The site on this DUF1844 domain-containing protein posed a problem of mixed chemistry. Its helices and loops offered greasy side chains with polar groups set among them, so a binder had to cover the former without leaving the latter short of hydrogen bonds. The binder here was a nanobody, numbered sequentially along its chain rather than by an antibody scheme. Every structure and outcome below was computed, and none was measured in an experiment.

Target sequence: MNRIGFNFVSYIMLLYQSGLIALGRIPNPLSTEVDLDIEETKSILDLLEMLKEKTAGNLDDEEIRTLDMVSETLRNGYIEELSKAATENKDRSSNEIDEGDEFEVH

Starting nanobody: QVQLQESGGGTVQPGGSLKLSCSAAPEIRSRIFYVGWFRQAPGQEREFVAGIYRYSDYSYYADSVKGRFTISRDNAMNAVYLQMNSVKAEDTAVYYCAAALFAGDMTSPESYDYWGQGTQVTVSS

Backbone model:
């Protein structure tokens, strides 16, 4: 990070970018790969929650708006990816049952 | 090879309007995180005019242009626009669009990875 002049909003947008990369929504600018990292996403969400708690009463309207938007967007993406993982596990279990007993499938 | 291209510059009367466009080459579009407009008058440093994030509805303006200029983008970030209304003589400058791949201070030229070649805006009677 060779950039000058961070403020609160630009820091939250850095966490947003990191979260979108971790969710596989945008490519990593350096590697150009798109990979899902659920644990990294969770860590960023935990950090955002800690920031909400530590900054309560100290943010201006723009800072509040940015923090809320980033938190909401990343949380919704995280829930979506957890839901996809749960569906894949359910499908895998259903396929295993179907493969194990053709007689029952009909 | 050109990564950002401005268009729409020209001469406009004080109080008039002008719309600038900035288009990004396909190979960088997916990696852009925000776009900024800067301007430079002769003998002066480049100064921030307005900026917009790709993944939010937030836009930011220098105090000198608030209420007069509007930055916008299309959904695919194929183009970013600067609508200049109620222009003044002090708006005369070369206008540059710039794109950043990494989050940073939107108002700092050092935060940007790609720059357009610039388009002249001249406000004169």
């Amino acid at each position: 990070m060779n950039r000058i002049g961070f403020n609160f909003v630009s820091y939250i947008m850095l966490l947003y970018q990191s979260g979108l990369i971790a969710l596989g929504r945008i490519p990593n600018p350096l590697s150009t790969e798109v990979d899902l990292d659920i644990e990294e996403t969770k860590s960023i969400l935990d950090l955002l929650e800690m920031l909400k708690e530590k900054t309560a009463g100290n943010l201006d309207d723009e800072e509040i708006r940015t923090l809320d938007m980033v938190s909401e967007t990343l949380r919704n993406g995280y829930i979506e990816e957890l839901s996809k993982a749960a569906t894949e596990n359910k499908d895998r279990s259903s396929n295993e049952i179907d493969e194990g007993d053709e007689f029952e499938v009909h | 090879q050109v990564q950002l291209q401005e268009s729409g510059g020209g001469t406009v009367q004080p109080g008039g309007s002008l719309k600038l466009s900035c288009s990004a080459a396909p190979e960088i579009r997916s990696r852009i995180f925000y776009v900024g407009w800067f301007r430079q008058a002769p003998g002066q440093e480049r100064e921030f005019v307005a900026g917009i994030y790709r993944y939010s509805d937030y836009s930011y303006y220098a105090d000198s242009v608030k209420g007069r200029f509007t930055i916008s983008r299309d959904n695919a970030m194929n183009a970013v626009y600067l609508q200049m209304n109620s222009v003044k003589a002090e708006d005369t400058a070369v206008y540059y669009c710039a794109a950043a791949l990494f989050a940073g201070d939107m108002t700092s030229p050092e935060s940007y990875d790609y720059w357009g070649q610039g388009t002249q805006v001249t406000v004169s009677s």

At the start, the nanobody's binding loops, CDR1 to CDR3, converged on the target helix bearing M13, Y16 and Q17. CDR2 also reached E62, R65 and T66 in another helical stretch, while CDR1 and CDR3 met the loop around P29. Each step mutated the incumbent, the best design up to that point. Mutated residues always belong to the binder, and the residues they touch to the target.

## Step 1: Position 103

A103->P replaced a CDR3 alanine that rested on L14 and hydrogen-bonded through its backbone to Q17. The mutation appeared to impair predicted binding severely. No reliable complex emerged. Proline lacks an amide hydrogen and restricts the backbone, either of which could have disrupted the bond to Q17.

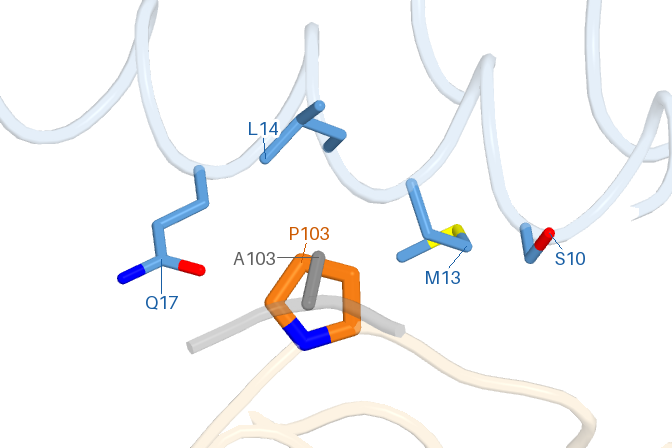
A103->P beside target S10, M13, L14 and Q17, with the old side chain gray, the new one orange and target residues blue. These views use one predicted model apiece and draw its polar contacts as dashes; the description keeps to bonds found in a majority of the models.

## Step 2: Position 102

F102->W enlarged a CDR3 ring that lay against P29 and L30. The model said this strengthened the interface, and the variant became the incumbent. Tryptophan kept both contacts and added Q17 and I21, so its larger ring probably bridged helix and loop better. Binder A103 also gained M13, although binder Y58 lost its hydrogen bond to the T66 backbone.

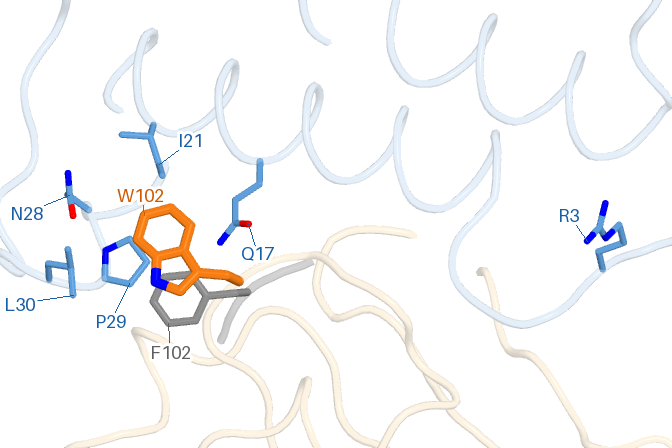
F102->W with target Q17, I21, P29 and L30.

## Step 3: Positions 101 and 102

L101->I + W102->F changed the leucine whose backbone bonded to Q17 and the tryptophan spanning Q17, I21, P29 and L30. For this variant, predicted binding deteriorated sharply, and its placement became uncertain. Besides the loss of tryptophan, isoleucine's branch near the backbone may have strained the loop.

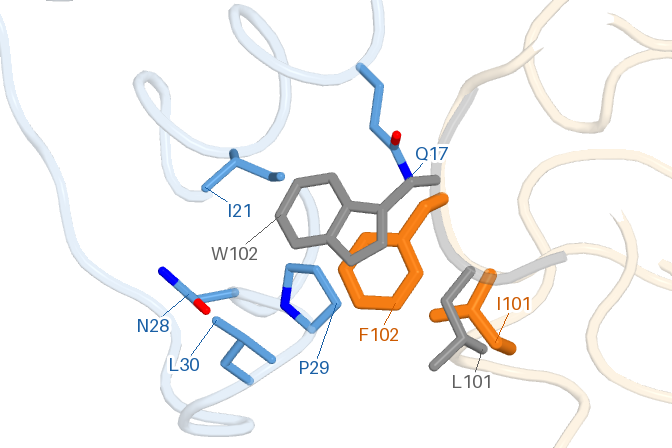
L101->I + W102->F near target Q17, I21, P29 and L30.

## Step 4: Positions 30 and 102

S30->F + W102->F paired the same ring reduction with replacement of a CDR1 serine that grazed P27. Set against this variant, the incumbent was predicted to be much the better binder. F30 still only grazed P27, while F102 gave up Q17 and I21. The new CDR1 ring apparently offered no compensation.

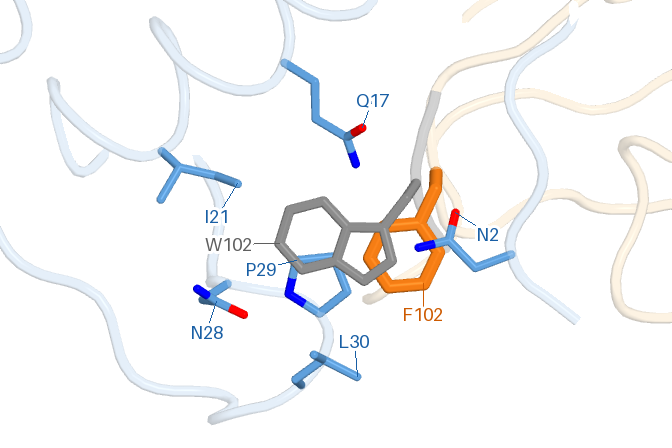
W102->F with target Q17, I21, P29 and L30.

## Step 5: Position 111

Next came S111->V, at a CDR3 serine with no lasting target contact. Relative to the incumbent, predicted affinity was lowered. Valine merely brushed R3, and the contacts did not explain the loss.

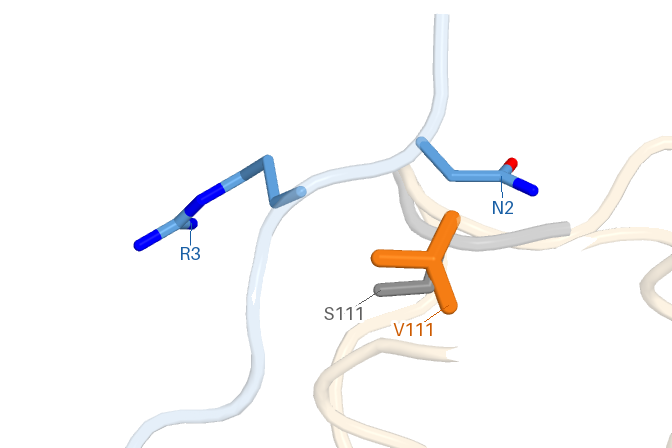
S111->V near target N2 and R3.

## Step 6: Position 33

F33->L removed a CDR1 ring lying on M13 and Q17. This appeared to impair modelled binding. Leucine kept only Q17, and the nanobody shifted. New contacts formed, but binder R31 lost its hydrogen bond to P29 and binder Y55 lost its hold on Y16. The phenylalanine probably helped seat the neighbouring loops.

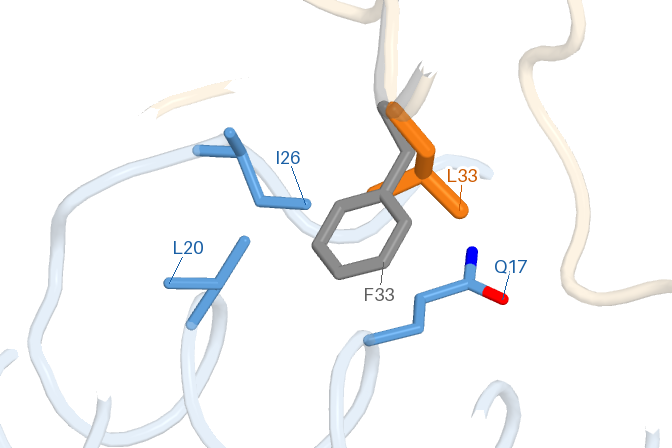
F33->L near target Q17, L20 and I26, with the old binder laid onto the new pose.

## Step 7: Position 102

W102->H altered the ring that covered Q17, I21, P29 and L30. The model said this greatly weakened the interface, and it could not place the variant with confidence. Histidine is smaller and more polar, probably a poor match for this largely hydrophobic patch.

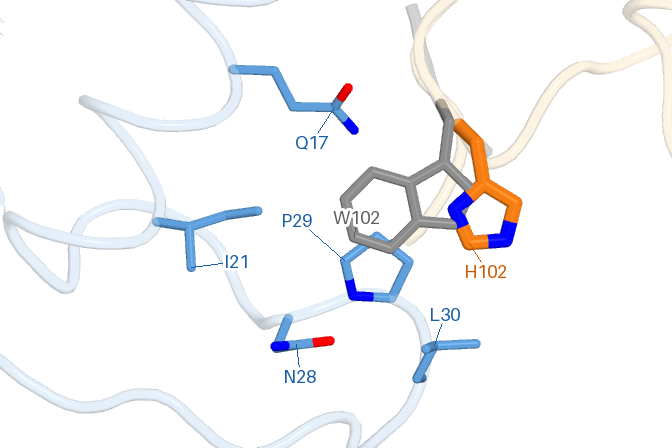
W102->H near target Q17, I21, P29 and L30, with the variant laid onto the earlier design's pose.

## Step 8: Positions 53 and 104

Y53->W + G104->Y enlarged a CDR2 tyrosine resting on M13 and a CDR3 glycine that skimmed F6 and S10. Predicted binding deteriorated greatly, leaving no dependable arrangement. Crowding was plausible at either position, but the two could not be separated.

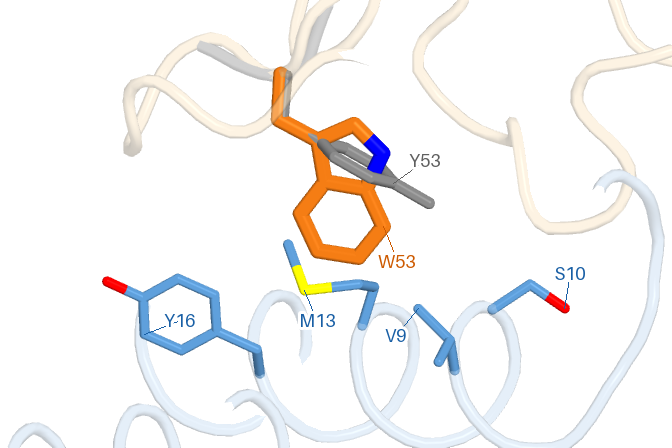
Y53->W near target V9, S10, M13 and Y16, with the variant laid onto the earlier design's pose.

## Step 9: Positions 56 and 103

S56->T + A103->F changed a CDR2 serine lightly touching M13 and M69, and the alanine that met M13, L14 and Q17. The incumbent remained by far the better predicted binder, and the variant found no convincing fit. Like proline before it, phenylalanine may not have suited the close quarters at 103, though threonine could have contributed.

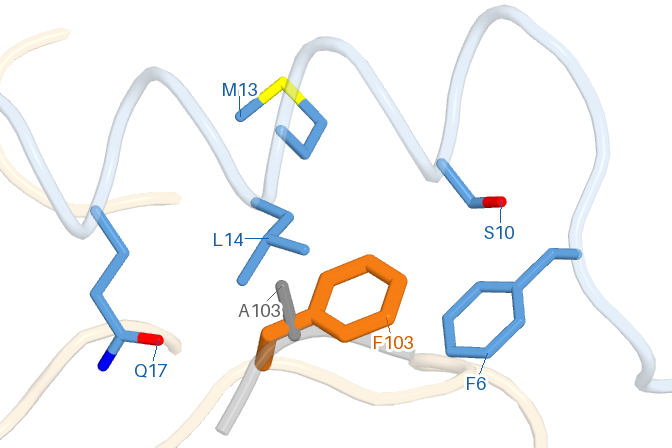
A103->F with target F6, S10, M13, L14 and Q17.

## Step 10: Positions 56 and 108

S56->A + S108->R changed that same serine beside M13 and M69, plus a CDR3 serine without a steady partner. Predicted affinity was raised, and both mutations entered the incumbent. A56 lightly touched M13, Y16 and M69, while R108 reached G5. Dropping a hydroxyl among hydrophobic neighbours could have helped, as could arginine's length.

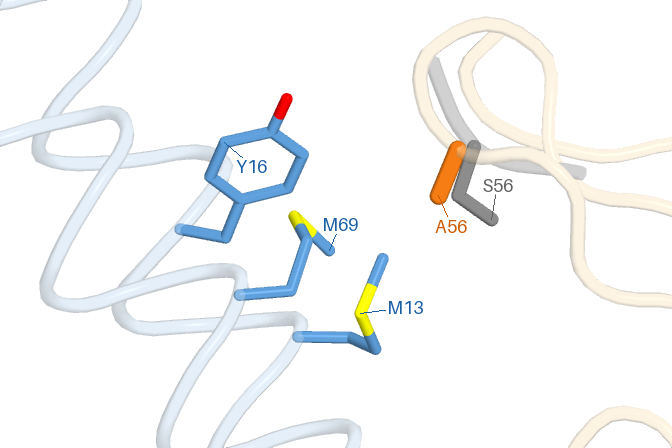
S56->A with target M13, Y16 and M69.

## Step 11: Positions 55 and 113

Y55->F + D113->W altered a CDR2 tyrosine that lay on L20 and I26 and bonded through its backbone to Y16, along with an uninvolved CDR3 aspartate. The pair appeared to impair predicted binding. The nanobody shifted, yet F55 kept those interactions and W113 found no partner, leaving the cause unclear.

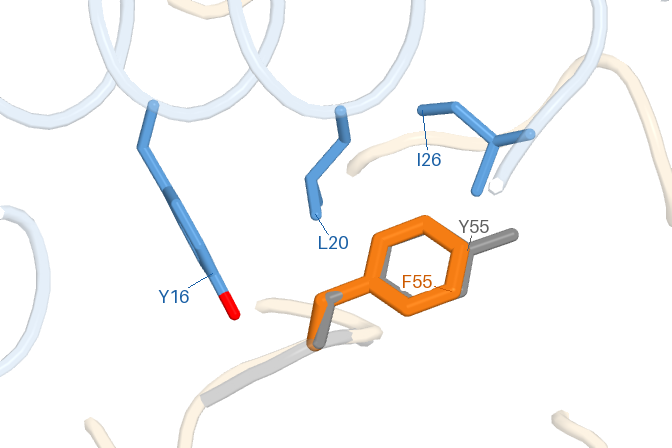
Y55->F with target Y16, L20 and I26.

## Step 12: Positions 31 and 104

R31->E + G104->L replaced a CDR1 arginine that touched P29 and T32 and bonded to the P29 backbone, plus the glycine near F6 and S10. The model said the interface weakened greatly. E31 only brushed T32, and L104 only F6. Glutamate cannot donate a hydrogen bond to a backbone carbonyl, which offered one explanation, and losing glycine's flexibility offered another.

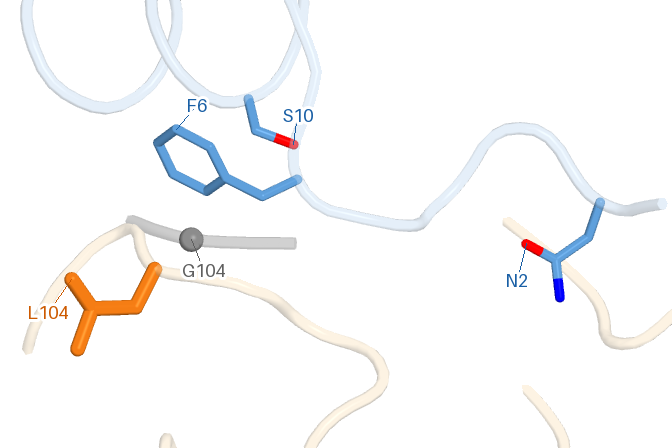
G104->L near target N2, F6 and S10.

## Step 13: Positions 53 and 111

Y53->L + S111->D changed the tyrosine on M13 and the serine that lacked a lasting contact. For this variant, predicted binding deteriorated steeply. L53 touched M13 and Y16, and D111 stayed unengaged. Despite gains elsewhere, binder Y58 and Y60 lost their hydrogen bonds to R65 and E62, suggesting that CDR2's grip on that helix had loosened.

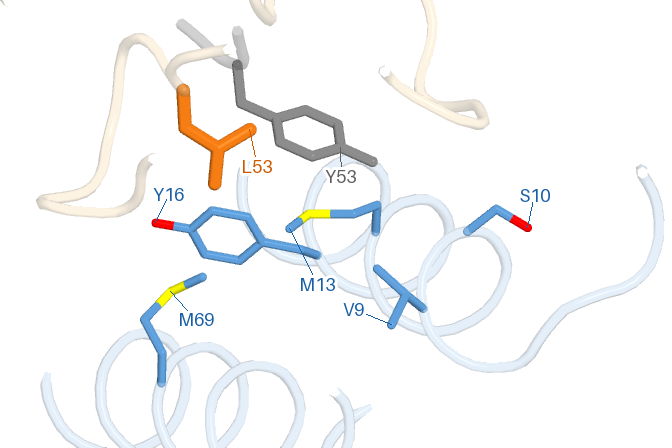
Y53->L with target V9, M13, Y16 and M69.

## Step 14: Positions 33 and 104

F33->W + G104->K enlarged the ring on M13 and Q17 and the glycine beside F6 and S10. The incumbent was predicted to bind far better than this variant. W33 added Y16, L20 and I26, while K104 merely skimmed glycine's old neighbours. More contact did not ensure a better design. As in steps 8 and 12, replacing G104 was a suspect, though never tested alone.

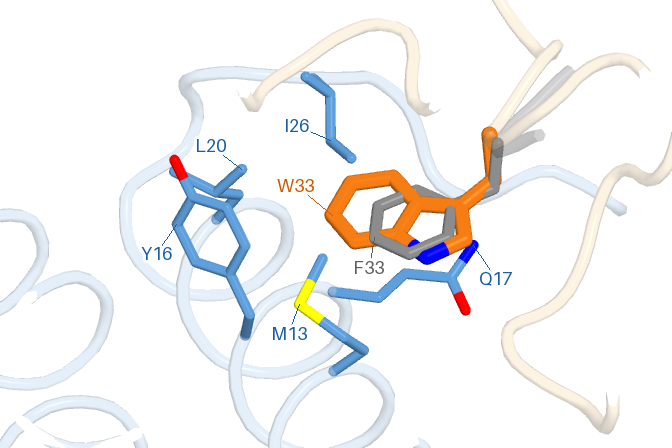
F33->W with target M13, Y16, Q17, L20 and I26.

## Step 15: Positions 101 and 110

L101->N + E110->D changed the leucine bonded through its backbone to Q17 and a CDR3 glutamate grazing N2. Predicted affinity was neither appreciably raised nor lowered, so the incumbent stayed. N101 kept the bond, D110 grazed R3, and binder W102 traded L30 for L14. Position 101 probably contributed mainly through its backbone, which asparagine may have preserved better than isoleucine did.

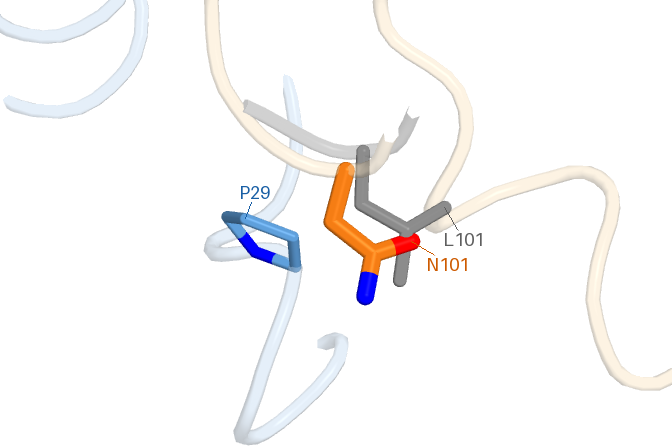
L101->N near target P29.

## Step 16: Positions 56 and 108

A56->P + R108->S replaced the alanine near M13, Y16 and M69 and the arginine on G5. The pair appeared to impair modelled binding severely. P56 pressed on Y16 and M69, S108 lost contact, and the nanobody moved. Hydrogen bonds from binder Y55 to Y16 and binder Y58 to R65 disappeared. Proline may have distorted CDR2, although losing arginine could also have mattered.

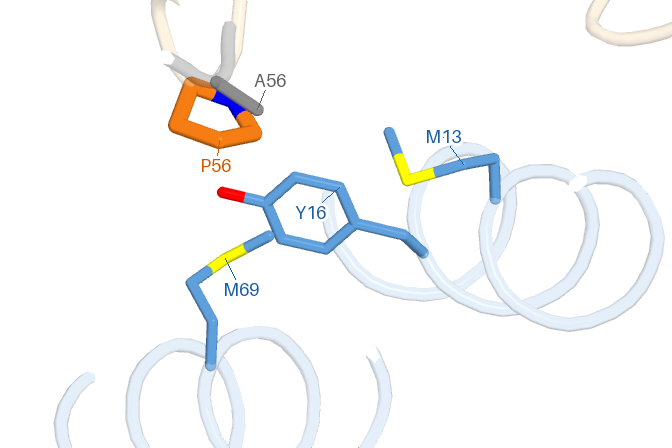
A56->P with target M13, Y16 and M69.

## Step 17: Positions 33 and 105

F33->T + D105->H changed the ring on M13 and Q17 and a CDR3 aspartate skirting G5, N7 and S10. The model said the interface became much weaker, and it yielded no trustworthy complex. Threonine probably covered M13 poorly, as leucine had, but histidine's share was unknown.

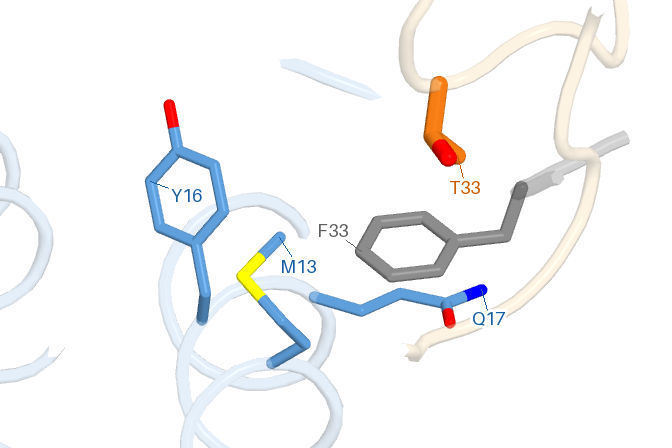
F33->T with target M13, Y16 and Q17.

## Step 18: Position 106

M106->L replaced a CDR3 methionine that made no persistent target contact. Predicted binding deteriorated. Leucine made none either, so any effect was presumably indirect, perhaps through the loop's own packing.

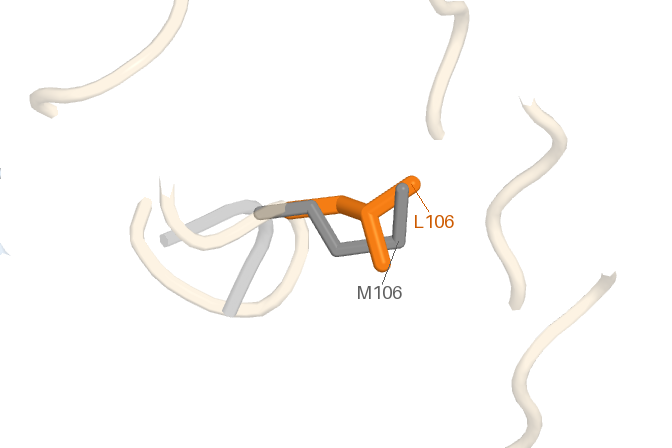
M106->L, with no target residue close enough to be drawn.

## Step 19: Positions 34 and 57

Y34->Q + D57->P changed a CDR1 tyrosine and a CDR2 aspartate, neither in steady contact with the target. With these in place, the incumbent was outperformed in predicted binding, and both were kept. Q34 remained unengaged and P57 brushed M69. Binder Y60 gained V9 but lost its hydrogen bond to E62, Y58 left T66, and W102 traded L30 for L14. Proline may have stiffened CDR2 in a useful shape, but the contacts did not establish a cause.

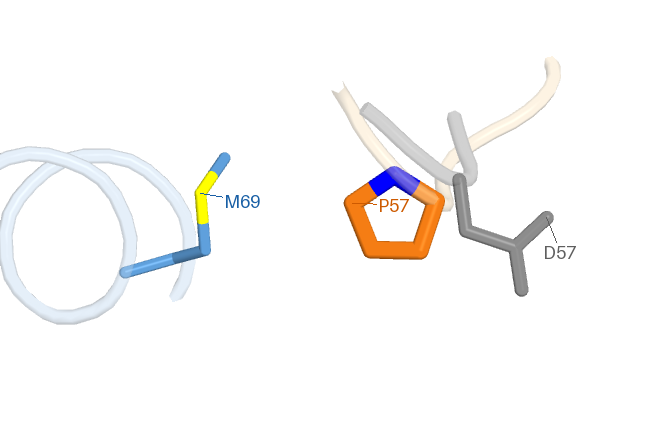
D57->P near target M69.

## What the target wanted

The best design carried Y34->Q + S56->A + D57->P + F102->W + S108->R. Its interface was modelled with confidence, and it was predicted to bind far better than the starting nanobody.

Final nanobody: QVQLQESGGGTVQPGGSLKLSCSAAPEIRSRIFQVGWFRQAPGQEREFVAGIYRYAPYSYYADSVKGRFTISRDNAMNAVYLQMNSVKAEDTAVYYCAAALWAGDMTRPESYDYWGQGTQVTVSS

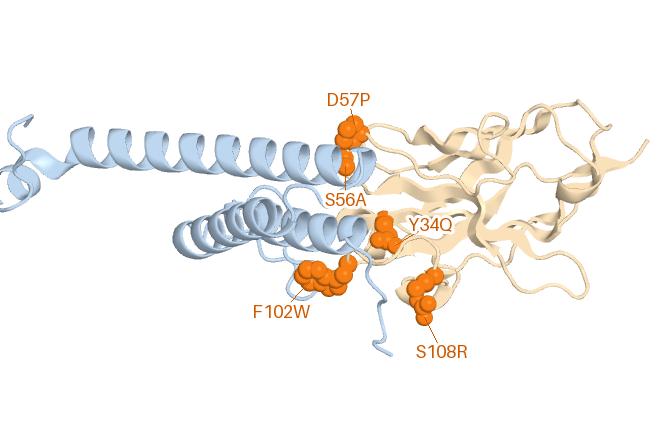
The final complex, with the target pale blue, the binder pale orange and side chains that differ from the start as orange spheres.

The predictions favored a large aromatic at binder position 102. Tryptophan, the only gain isolated to one mutation, ended up across target L14, Q17, I21 and P29. Beside it, they favored a small alanine at 103 and backbone hydrogen bonds from 101 and 103 to target Q17. Phenylalanine at 33 and tyrosine at 53 covered target M13. Binder Y55 lay on target Y16, L20 and I26, binder Y58 and Y60 held the helix bearing E62 and R65, and binder R31 supplied a hydrogen bond to the target's P29 backbone.

Alanine at 56, proline at 57, glutamine at 34 and arginine at 108, which finally rested on target M1, were favored only as members of pairs. The predictions argued against smaller rings at 102, leucine at 33 and proline at 103, and less directly against bulk at 103 or 104 and proline at 56. They also favored keeping binder S111 and M106, although neither had a steady contact with the target.